The target was the SOS-response repressor and protease LexA from Edwardsiella, with the sequence: MVLTKKQEGVLSFISDFIAANGFPPTRAEIARGIGFRSPNAAEDHLKALSRSGAIELIRGTARGIRIRETA

The starting antibody Fv, numbered sequentially along each chain, was: VH: EVQLVQSGAEVKKPGSSVKVSCKASGGSFSKYAISWVRQAPGQGLEWMGAIVALYDWTNYAQKFQGRVTITADESTSTAYMELSSLRSEDTAVYYCARLEPSIHSFEYWGQGTLVTVSS VL: NFMLTQPHSVSESPGKTVTISCTRSSGRIIRSPIQWYQQRPGSAPTTVIYEGTKRASGVPDRFSGSIDSSSNSASLTISGLKTEDEADYYCQSFDLSLITQVFGGGTKLTVL

Structure prediction before any mutation:
């Protein structure tokens, strides 16, 4: 499971957001926090993180993100 | 000052459902996580799930997934917890509680609602 | 998905010191803040310690919290025990991956 430096940054942002707030961020919040131009750019990274097994994406909600715990 | 006031005690038969309400006053409602926590007689606290009404976000403990539904009505500042397929082991006091995110603590609790499940 | 394990009961005489432990079963205890709640019979819990070591407003200095990374545990210490301290005590933490709250099993403190 190999993540790019940008993908690691996205994962860290999601983790920190959940820890601070108690719920996951939206694509817009990720884009704003990382400095992406749009929520669609955040979506692309989320899909890559999901394919790698780092997160789980839950359909039907804007906040449908869970971090997969690695041992 | 934030207050959480819950609906009254209920007696239910096995196999039925119960819906408990939690009305918030004295502060913001919709942007905060409202959790439901139950406590069986003589037992510990058990987190069931939470809702953040503003974002229509819910999450449930695995034990209750499929039996619990948490909803909210922003216009009345009221959260609801519905537990279905009731069993005798579901007899408990059900609390709503609001997490204060800046300190990571449940600072506001409802008075509790006793739900008794008996045949 | 982790558990927080507490002793079922502890007892001690007035004026003495008691320590209640809270051990996290998997993952590191420092990953999420630890809270301690006091619950008297018939009442909802109230916060005594938040974020591992910080006392809630109105909580006496004789209540203190600590974290021990090597044993993966948190502790609530109550010195100068008073009969009014007799209650149930719960630790609580946050599971970041499941986005859930986890309570310890609770400890009944008896002041004899």
């Amino acid at each position: 499971m190999v993540l790019t430096k940008k993908q690691e940054g996205v994962l860290s942002f999601i983790s920190d957001f959940i820890a601070a707030n108690g719920f996951p961020p939206t694509r817009a919040e990720i884009a704003r926090g990382i400095g992406f131009r749009s929520p669609n750019a955040a979506e692309d990274h989320l899909k890559a993180l999901s394919r790698s097994g780092a997160i789980e994406l839950i359909r039907g909600t804007a906040r449908g993100i869970r971090i997969r715990e690695t041992a | 000052e934030v207050q959480l006031v819950q609906s009254g005690a209920e007696v239910k038969k096995p196999g039925s459902s119960v819906k408990v309400s939690c009305k918030a006053s004295g502060g913001s409602f919709s942007k905060y996580a409202i959790s439901w926590v139950r406590q069986a007689p003589g037992q510990g606290l058990e987190w069931m799930g939470a809702i953040v009404a503003l974002y229509d976000w819910t999450n449930y403990a695995q034990k209750f997934q499929g039996r619990v539904t948490i909803t909210a009505d922003e216009s009345t500042s009221t959260a609801y917890m519905e537990l279905s397929s009731l069993r005798s082991e579901d007899t408990a006091v059900y609390y709503c509680a609001r997490l204060e995110p800046s300190i990571h603590s449940f600072e506001y609790w409802g008075q509790g609602t006793l739900v008794t499940v008996s045949s | 998905n982790f558990m927080l394990t507490q002793p079922h009961s502890v007892s001690e005489s007035p004026g003495k010191t008691v320590t209640i432990s809270c051990t996290r079963s998997s993952g590191r205890i420092i990953r999420s803040p630890i809270q301690w709640y006091q619950q008297r019979p018939g009442s909802a819990p109230t916060t005594v310690i938040y974020e591992g070591t910080k006392r809630a407003s109105g909580v006496p200095d004789r209540f203190s919290g600590s974290i021990d990374s090597s044993s993966n545990s948190a502790s609530l210490t109550i010195s100068g025990l008073k009969t009014e301290d007799e209650a149930d005590y719960y630790c609580q933490s946050f599971d970041l991956s499941l986005i859930t709250q986890v309570f310890g099993g609770g400890t009944k403190l008896t002041v004899l």

All structures and effects on binding described here came from computation, and none was measured experimentally.

Round 1 tested VL L96W/I99L in CDR-L3, where L96 lay against target I18 and A19, and I99 against target I18 and P24. With these swaps in place, the Fv was predicted to bind more loosely. It could not be placed reliably on the target, so its contacts were unknown. The bulky tryptophan may have crowded this hydrophobic patch, although either swap could have been responsible. The starting design remained the baseline.

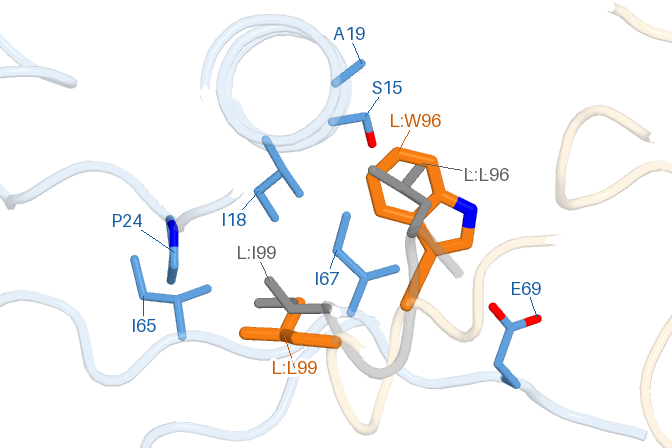
VL L96W/I99L with target S15, I18, A19, P24, I65, I67 and E69, showing old side chains in gray, new ones in orange and target residues in blue. Dashes in these pictures mark polar contacts in a single prediction; the description keeps to bonds found in a majority of the models.

Round 2 introduced VH E100N in CDR-H3, replacing a glutamate that made no consistent contact with the target. Given this swap, the Fv was expected to bind far better, and it became the baseline. The asparagine only grazed target A20, but VH L99 now packed against target N21, and VH P101 against target A20 and N21. The benefit therefore seemed indirect: a shorter, neutral polar residue may have let the loop settle against the target helix.

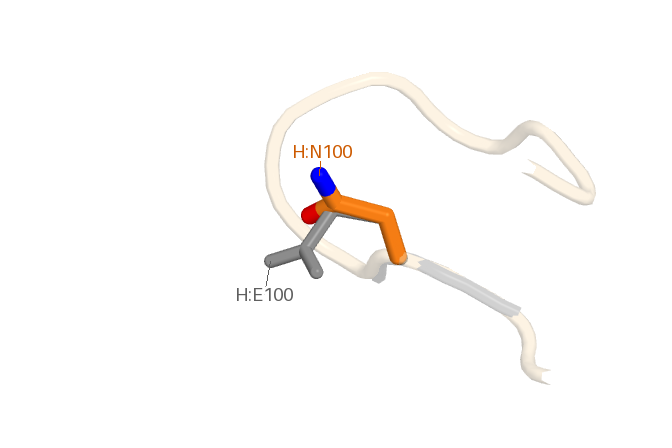
VH E100N, with the old binder laid onto the new pose and no target residue near enough to draw.

Round 3 tested VL R28K/L96D. VL R28 had no lasting target contact, whereas VL L96 now sat against target S15, I18 and I67 and shared a backbone hydrogen bond with the last. The computed verdict was a severely impaired binder, with no dependable pose. Placing a carboxylate against two isoleucines was a plausible cost, but this round alone could not separate the swaps.

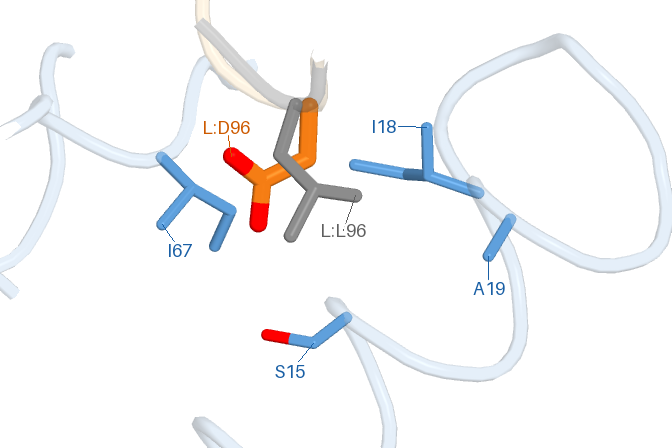
VL L96D, laid onto the earlier design's pose, with target S15, I18, A19 and I67.

Round 4 tested VL L96I/S97L, at neighboring positions whose backbones both hydrogen-bonded to that of target I67. Against the target, this variant was predicted to perform on par with the baseline, and it was not retained. VL I96 contacted target S15, I18 and A19, and VL L97 contacted target I67 and E69. CDR-H2 gained hydrogen bonds to target R63 and R66, but the backbone pairing with target I67 and the packing by VH L99 and P101 disappeared. These gains and losses may have cancelled.

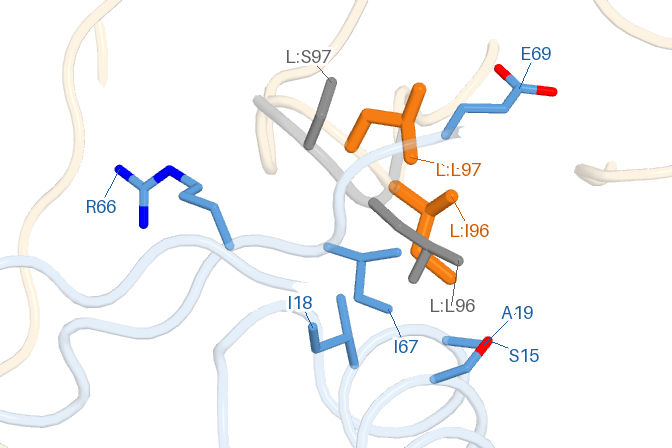
VL L96I/S97L with target S15, I18, A19, R66, I67 and E69.

Round 5 examined VL R28K alone, at a CDR-L1 position without a steady partner on the target. Judged against the baseline, it conferred essentially no change in predicted binding and was set aside. The lysine likewise found no partner, although VL S97 gained a hydrogen bond to target E69. This pointed to VL L96D as the likely cause of the loss in round 3.

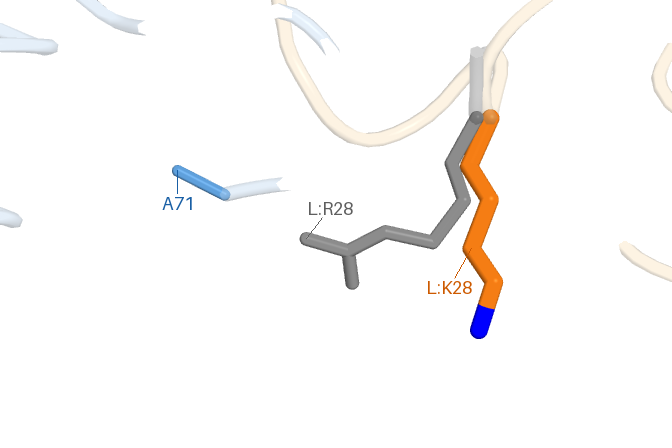
VL R28K with target A71.

Round 6 combined VH H104F with VL R31K. The histidine rested on target A19 and A20, while the arginine hydrogen-bonded to the backbone of target R68 and E69 and packed against the latter. Once both swaps were made, modelled binding was looser, and the baseline stood. The phenylalanine kept the alanine contacts, but the lysine bonded to the backbone of target A71 instead. Losing the guanidinium group, which can bridge several acceptors, may have mattered, though neither swap was isolated.

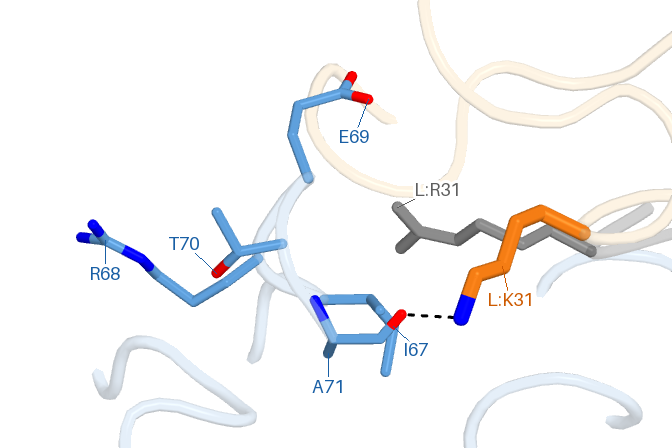
VL R31K with target I67, R68, E69, T70 and A71.

Round 7 tested VL L96M, replacing the leucine lodged against target S15, I18 and I67. With methionine there, the Fv was expected to bind far worse, and no reliable pose emerged. Methionine is also hydrophobic, so nonpolar character alone appeared insufficient. Together with the tolerance of isoleucine in round 4, this suggested a preference for a compact, branched side chain.

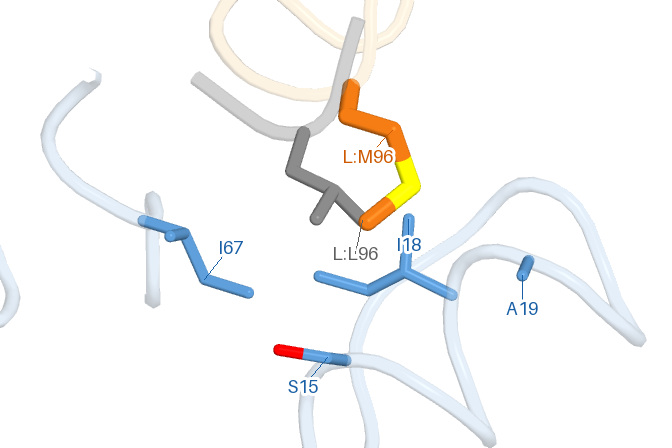
VL L96M with target S15, I18, A19 and I67.

Round 8 introduced VH P101W, where the proline contacted target A20 and N21. The predicted verdict was an equivalent binder, so proline stayed. The tryptophan hydrogen-bonded to the backbone of target A19 and A20 and covered target A20, N21 and G22, but VH L99 and H104 lost their packing. The large ring apparently took over contacts from its neighbors without a net benefit.

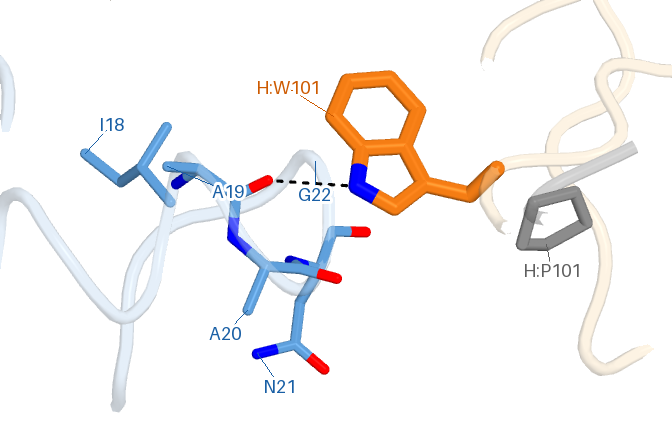
VH P101W, with the old binder laid onto the new pose, beside target I18, A19, A20, N21 and G22.

Round 9 tested VH H104K, at the CDR-H3 position lying over target A19 and A20. This variant was computed to perform better than the baseline and replaced it. The lysine kept both alanine contacts, and VL P33 came against target A19, although some other contacts lapsed, including that of VL F94 with target I18. Lysine may have suited the site because its aliphatic stem could cover the alanines while its charge approached target D16, but no salt bridge was seen.

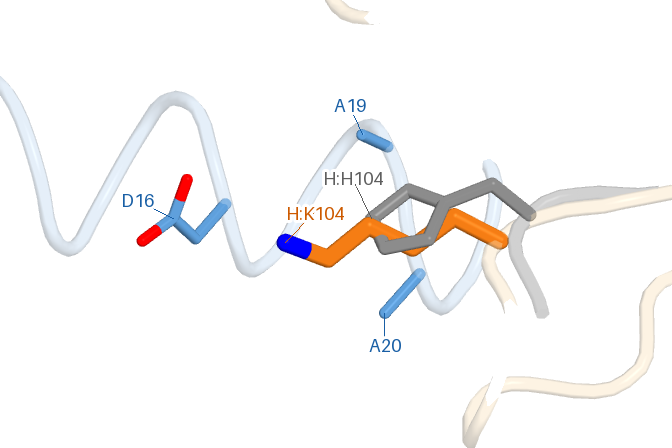
VH H104K with target D16, A19 and A20.

Round 10 tested VH N100Y, replacing the asparagine that brushed target A20. Relative to the baseline, the swap greatly diminished predicted binding. The tyrosine made no stable contact, and the pose shifted. VH L99, P101 and K104 lost packing on target N21, A20 and A19, respectively, while VH I103 and CDR-L3 gained contacts around target I18 and A19. A neutral residue was thus not enough here, and the ring probably disturbed the shape of the loop.

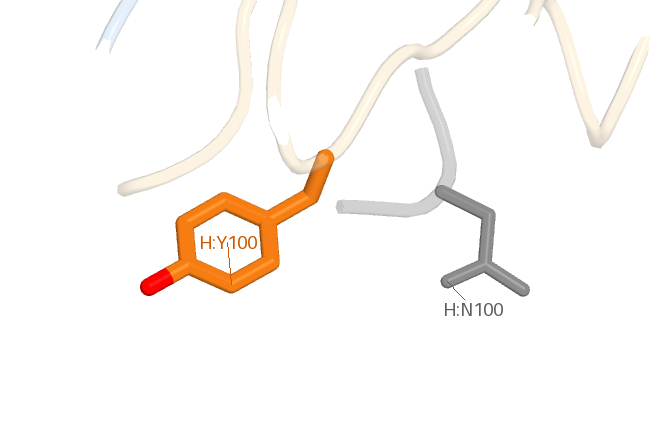
VH N100Y, with the old binder laid onto the new pose and no target residue within drawing distance.

Round 11 paired VH N100G with VL R31S. The asparagine made only its glancing contact, while the arginine now packed against target A71 and hydrogen-bonded to its backbone. Carrying both swaps, the Fv was predicted to bind much more loosely, and its position on the target was uncertain. Glycine may have made CDR-H3 too flexible, and serine may have been too short to reach the target's C-terminus, but their effects could not be separated.

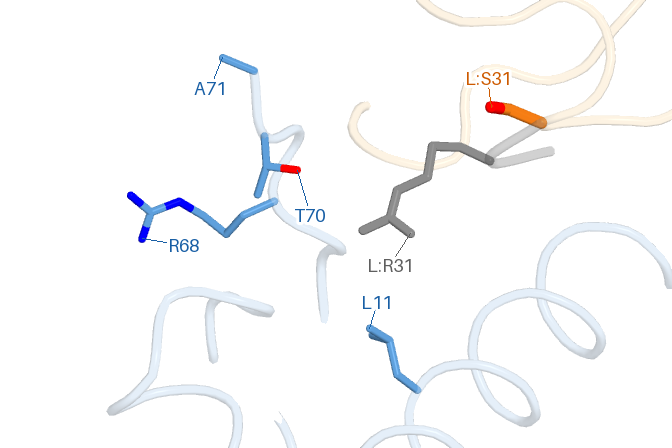
VL R31S with target L11, R68, T70 and A71.

Round 12 combined VH Y55R with VL F94L. The tyrosine, in CDR-H2, lay against target F23 and R63, and the phenylalanine, in CDR-L3, against target A19. Given this pair, the Fv was expected to bind better, and both swaps entered the baseline. The arginine kept the contact with target F23 despite sitting near the like charge of target R63. The leucine reached both target I18 and A19, and VH W57 gained a hydrogen bond to the backbone of target G22. A closer fit around the end of the helix was a possible explanation, with neither swap credited alone.

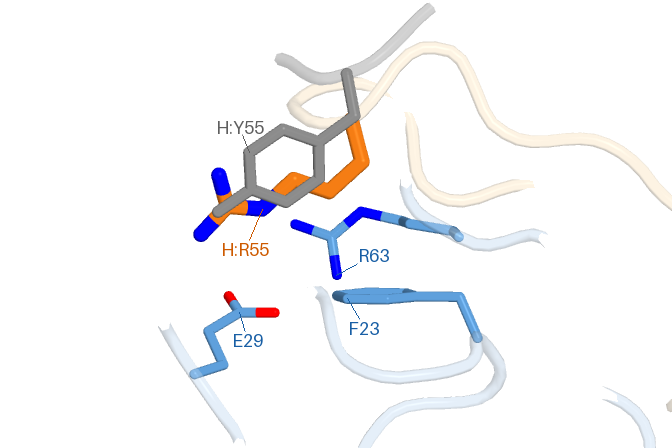
VH Y55R with target F23, E29 and R63.

Round 13 tested VL P33S in CDR-L1, where the proline touched target A19. The computed verdict was a comparable binder, and the baseline was unchanged. The serine scarcely reached that alanine, suggesting that close packing from this position contributed little.

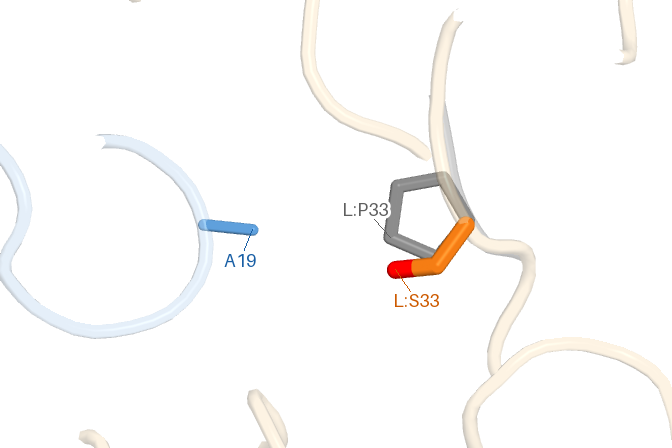
VL P33S with target A19.

Round 14 introduced VH R55F, removing the arginine that lay on target F23 near target R63. The variant was predicted to perform worse than the baseline. The phenylalanine packed against both residues and removed the like-charge pairing, yet the hydrogen bonds from VH W57 to target G22 and from VL S26 to target E69 were lost. New VL contacts near the target's C-terminus evidently did not compensate. Arginine may have supported a better overall orientation than an aromatic ring, perhaps helped by nearby target E29, though no such contact was established.

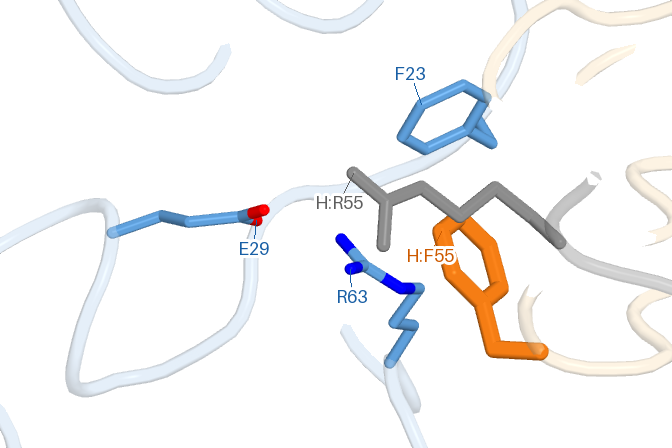
VH R55F with target F23, E29 and R63.

Round 15 tested VH R55T/K104G. The arginine contacted target F23, and the lysine by now lay along target D16, A19 and A20. Compared with the baseline, the pair sharply reduced modelled binding. The threonine merely skimmed target R63, and the glycine hardly met target A19 and A20. The VH W57 hydrogen bond was again lost. Shortening both long side chains probably removed too much packing, although the share of each was unresolved.

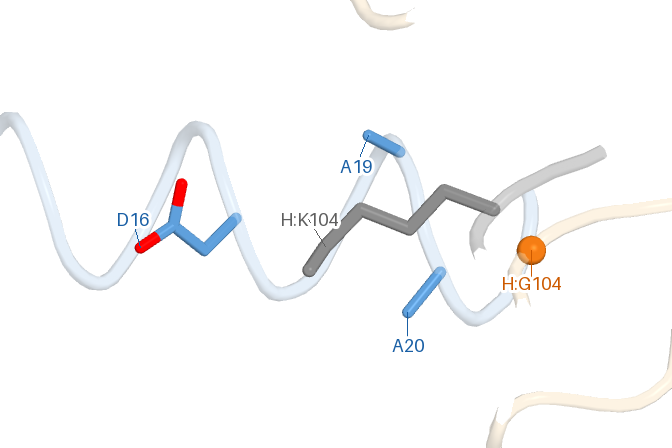
VH K104G with target D16, A19 and A20.

Round 16 paired VH L99V with VL R31F. The leucine rested on target N21, while the arginine formed a salt bridge with target E8 in addition to its hydrogen bond and packing at target A71. Once these swaps were introduced, predicted binding was far looser. The valine left target N21 and only brushed target A19 and A20. The phenylalanine still touched target A71 but made neither polar interaction, and VL L96 lost its backbone bond to target I67. Shorter reach in VH and the missing charge in VL could both have contributed.

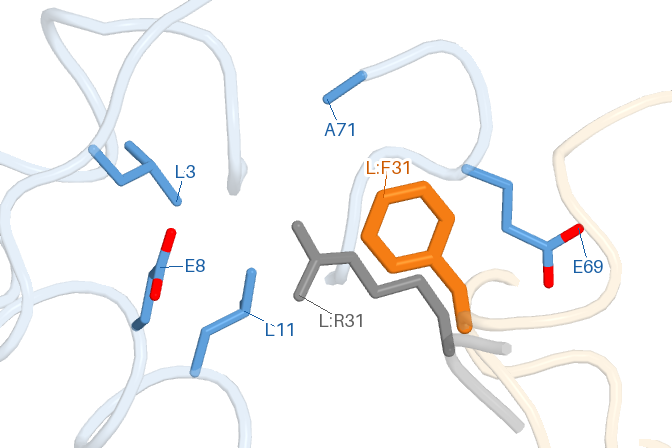
VL R31F with target L3, E8, L11, E69 and A71.

Round 17 combined VH L99Q with VL R31K, again replacing the leucine on target N21 and the arginine spanning target E8 and A71. With this pair, the Fv was expected to bind far worse. The glutamine kept the contact with target N21 and added a hydrogen bond to the backbone of target A20. The lysine kept the bond to target A71 but not the salt bridge, and the hydrogen bonds from VH W57 and VL S26 vanished. The missing salt bridge or the cost of desolvating glutamine may have outweighed the added bond.

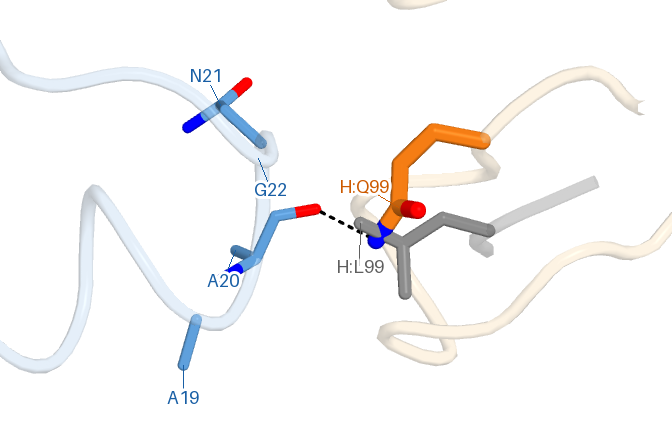
VH L99Q with target A19, A20, N21 and G22.

The best design was the baseline set in round 12, carrying VH Y55R/E100N/H104K and VL F94L. It had a confidently modelled interface and was predicted to bind far better than the starting Fv.

Its sequence was: VH: EVQLVQSGAEVKKPGSSVKVSCKASGGSFSKYAISWVRQAPGQGLEWMGAIVALRDWTNYAQKFQGRVTITADESTSTAYMELSSLRSEDTAVYYCARLNPSIKSFEYWGQGTLVTVSS VL: NFMLTQPHSVSESPGKTVTISCTRSSGRIIRSPIQWYQQRPGSAPTTVIYEGTKRASGVPDRFSGSIDSSSNSASLTISGLKTEDEADYYCQSLDLSLITQVFGGGTKLTVL

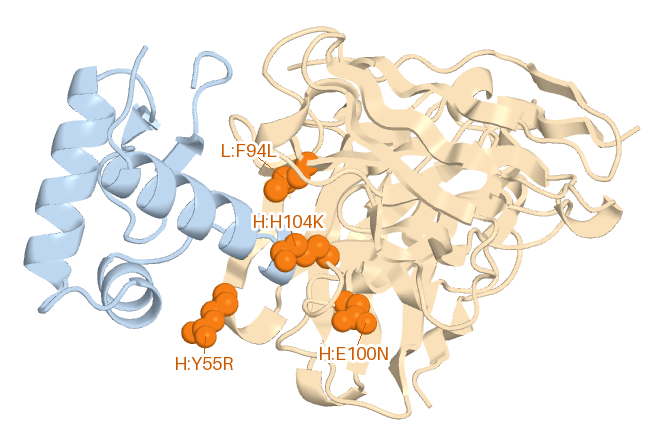
The whole final complex, with the target in pale blue, the binder in pale orange and side chains that differ from the start as orange spheres.

Overall, the predictions favored a binder that covered the largely nonpolar target stretch from I18 to P24 and paired its CDR-L3 backbone with target I67. On the VL side, that meant branched aliphatic residues at 94, 96 and 99 around target I18, and probably arginine at 31 to link target E8 and A71, although that position was never varied alone. On the VH side, V52, R55 and W57 surrounded target F23, with arginine preferred to phenylalanine at 55. VH L99, P101 and K104 lined the helix from target D16 to N21, apparently supported by a small, neutral asparagine at VH 100.

The predictions disfavored methionine at VL 96, and probably acidic or bulky residues there, as well as glutamate or tyrosine at VH 100 and the joint shortening of VH 55 and 104. VL 28, VL 33 and VH 101 tolerated the swaps tried. Extra local contacts brought no predicted gain when they displaced the packing of neighboring residues.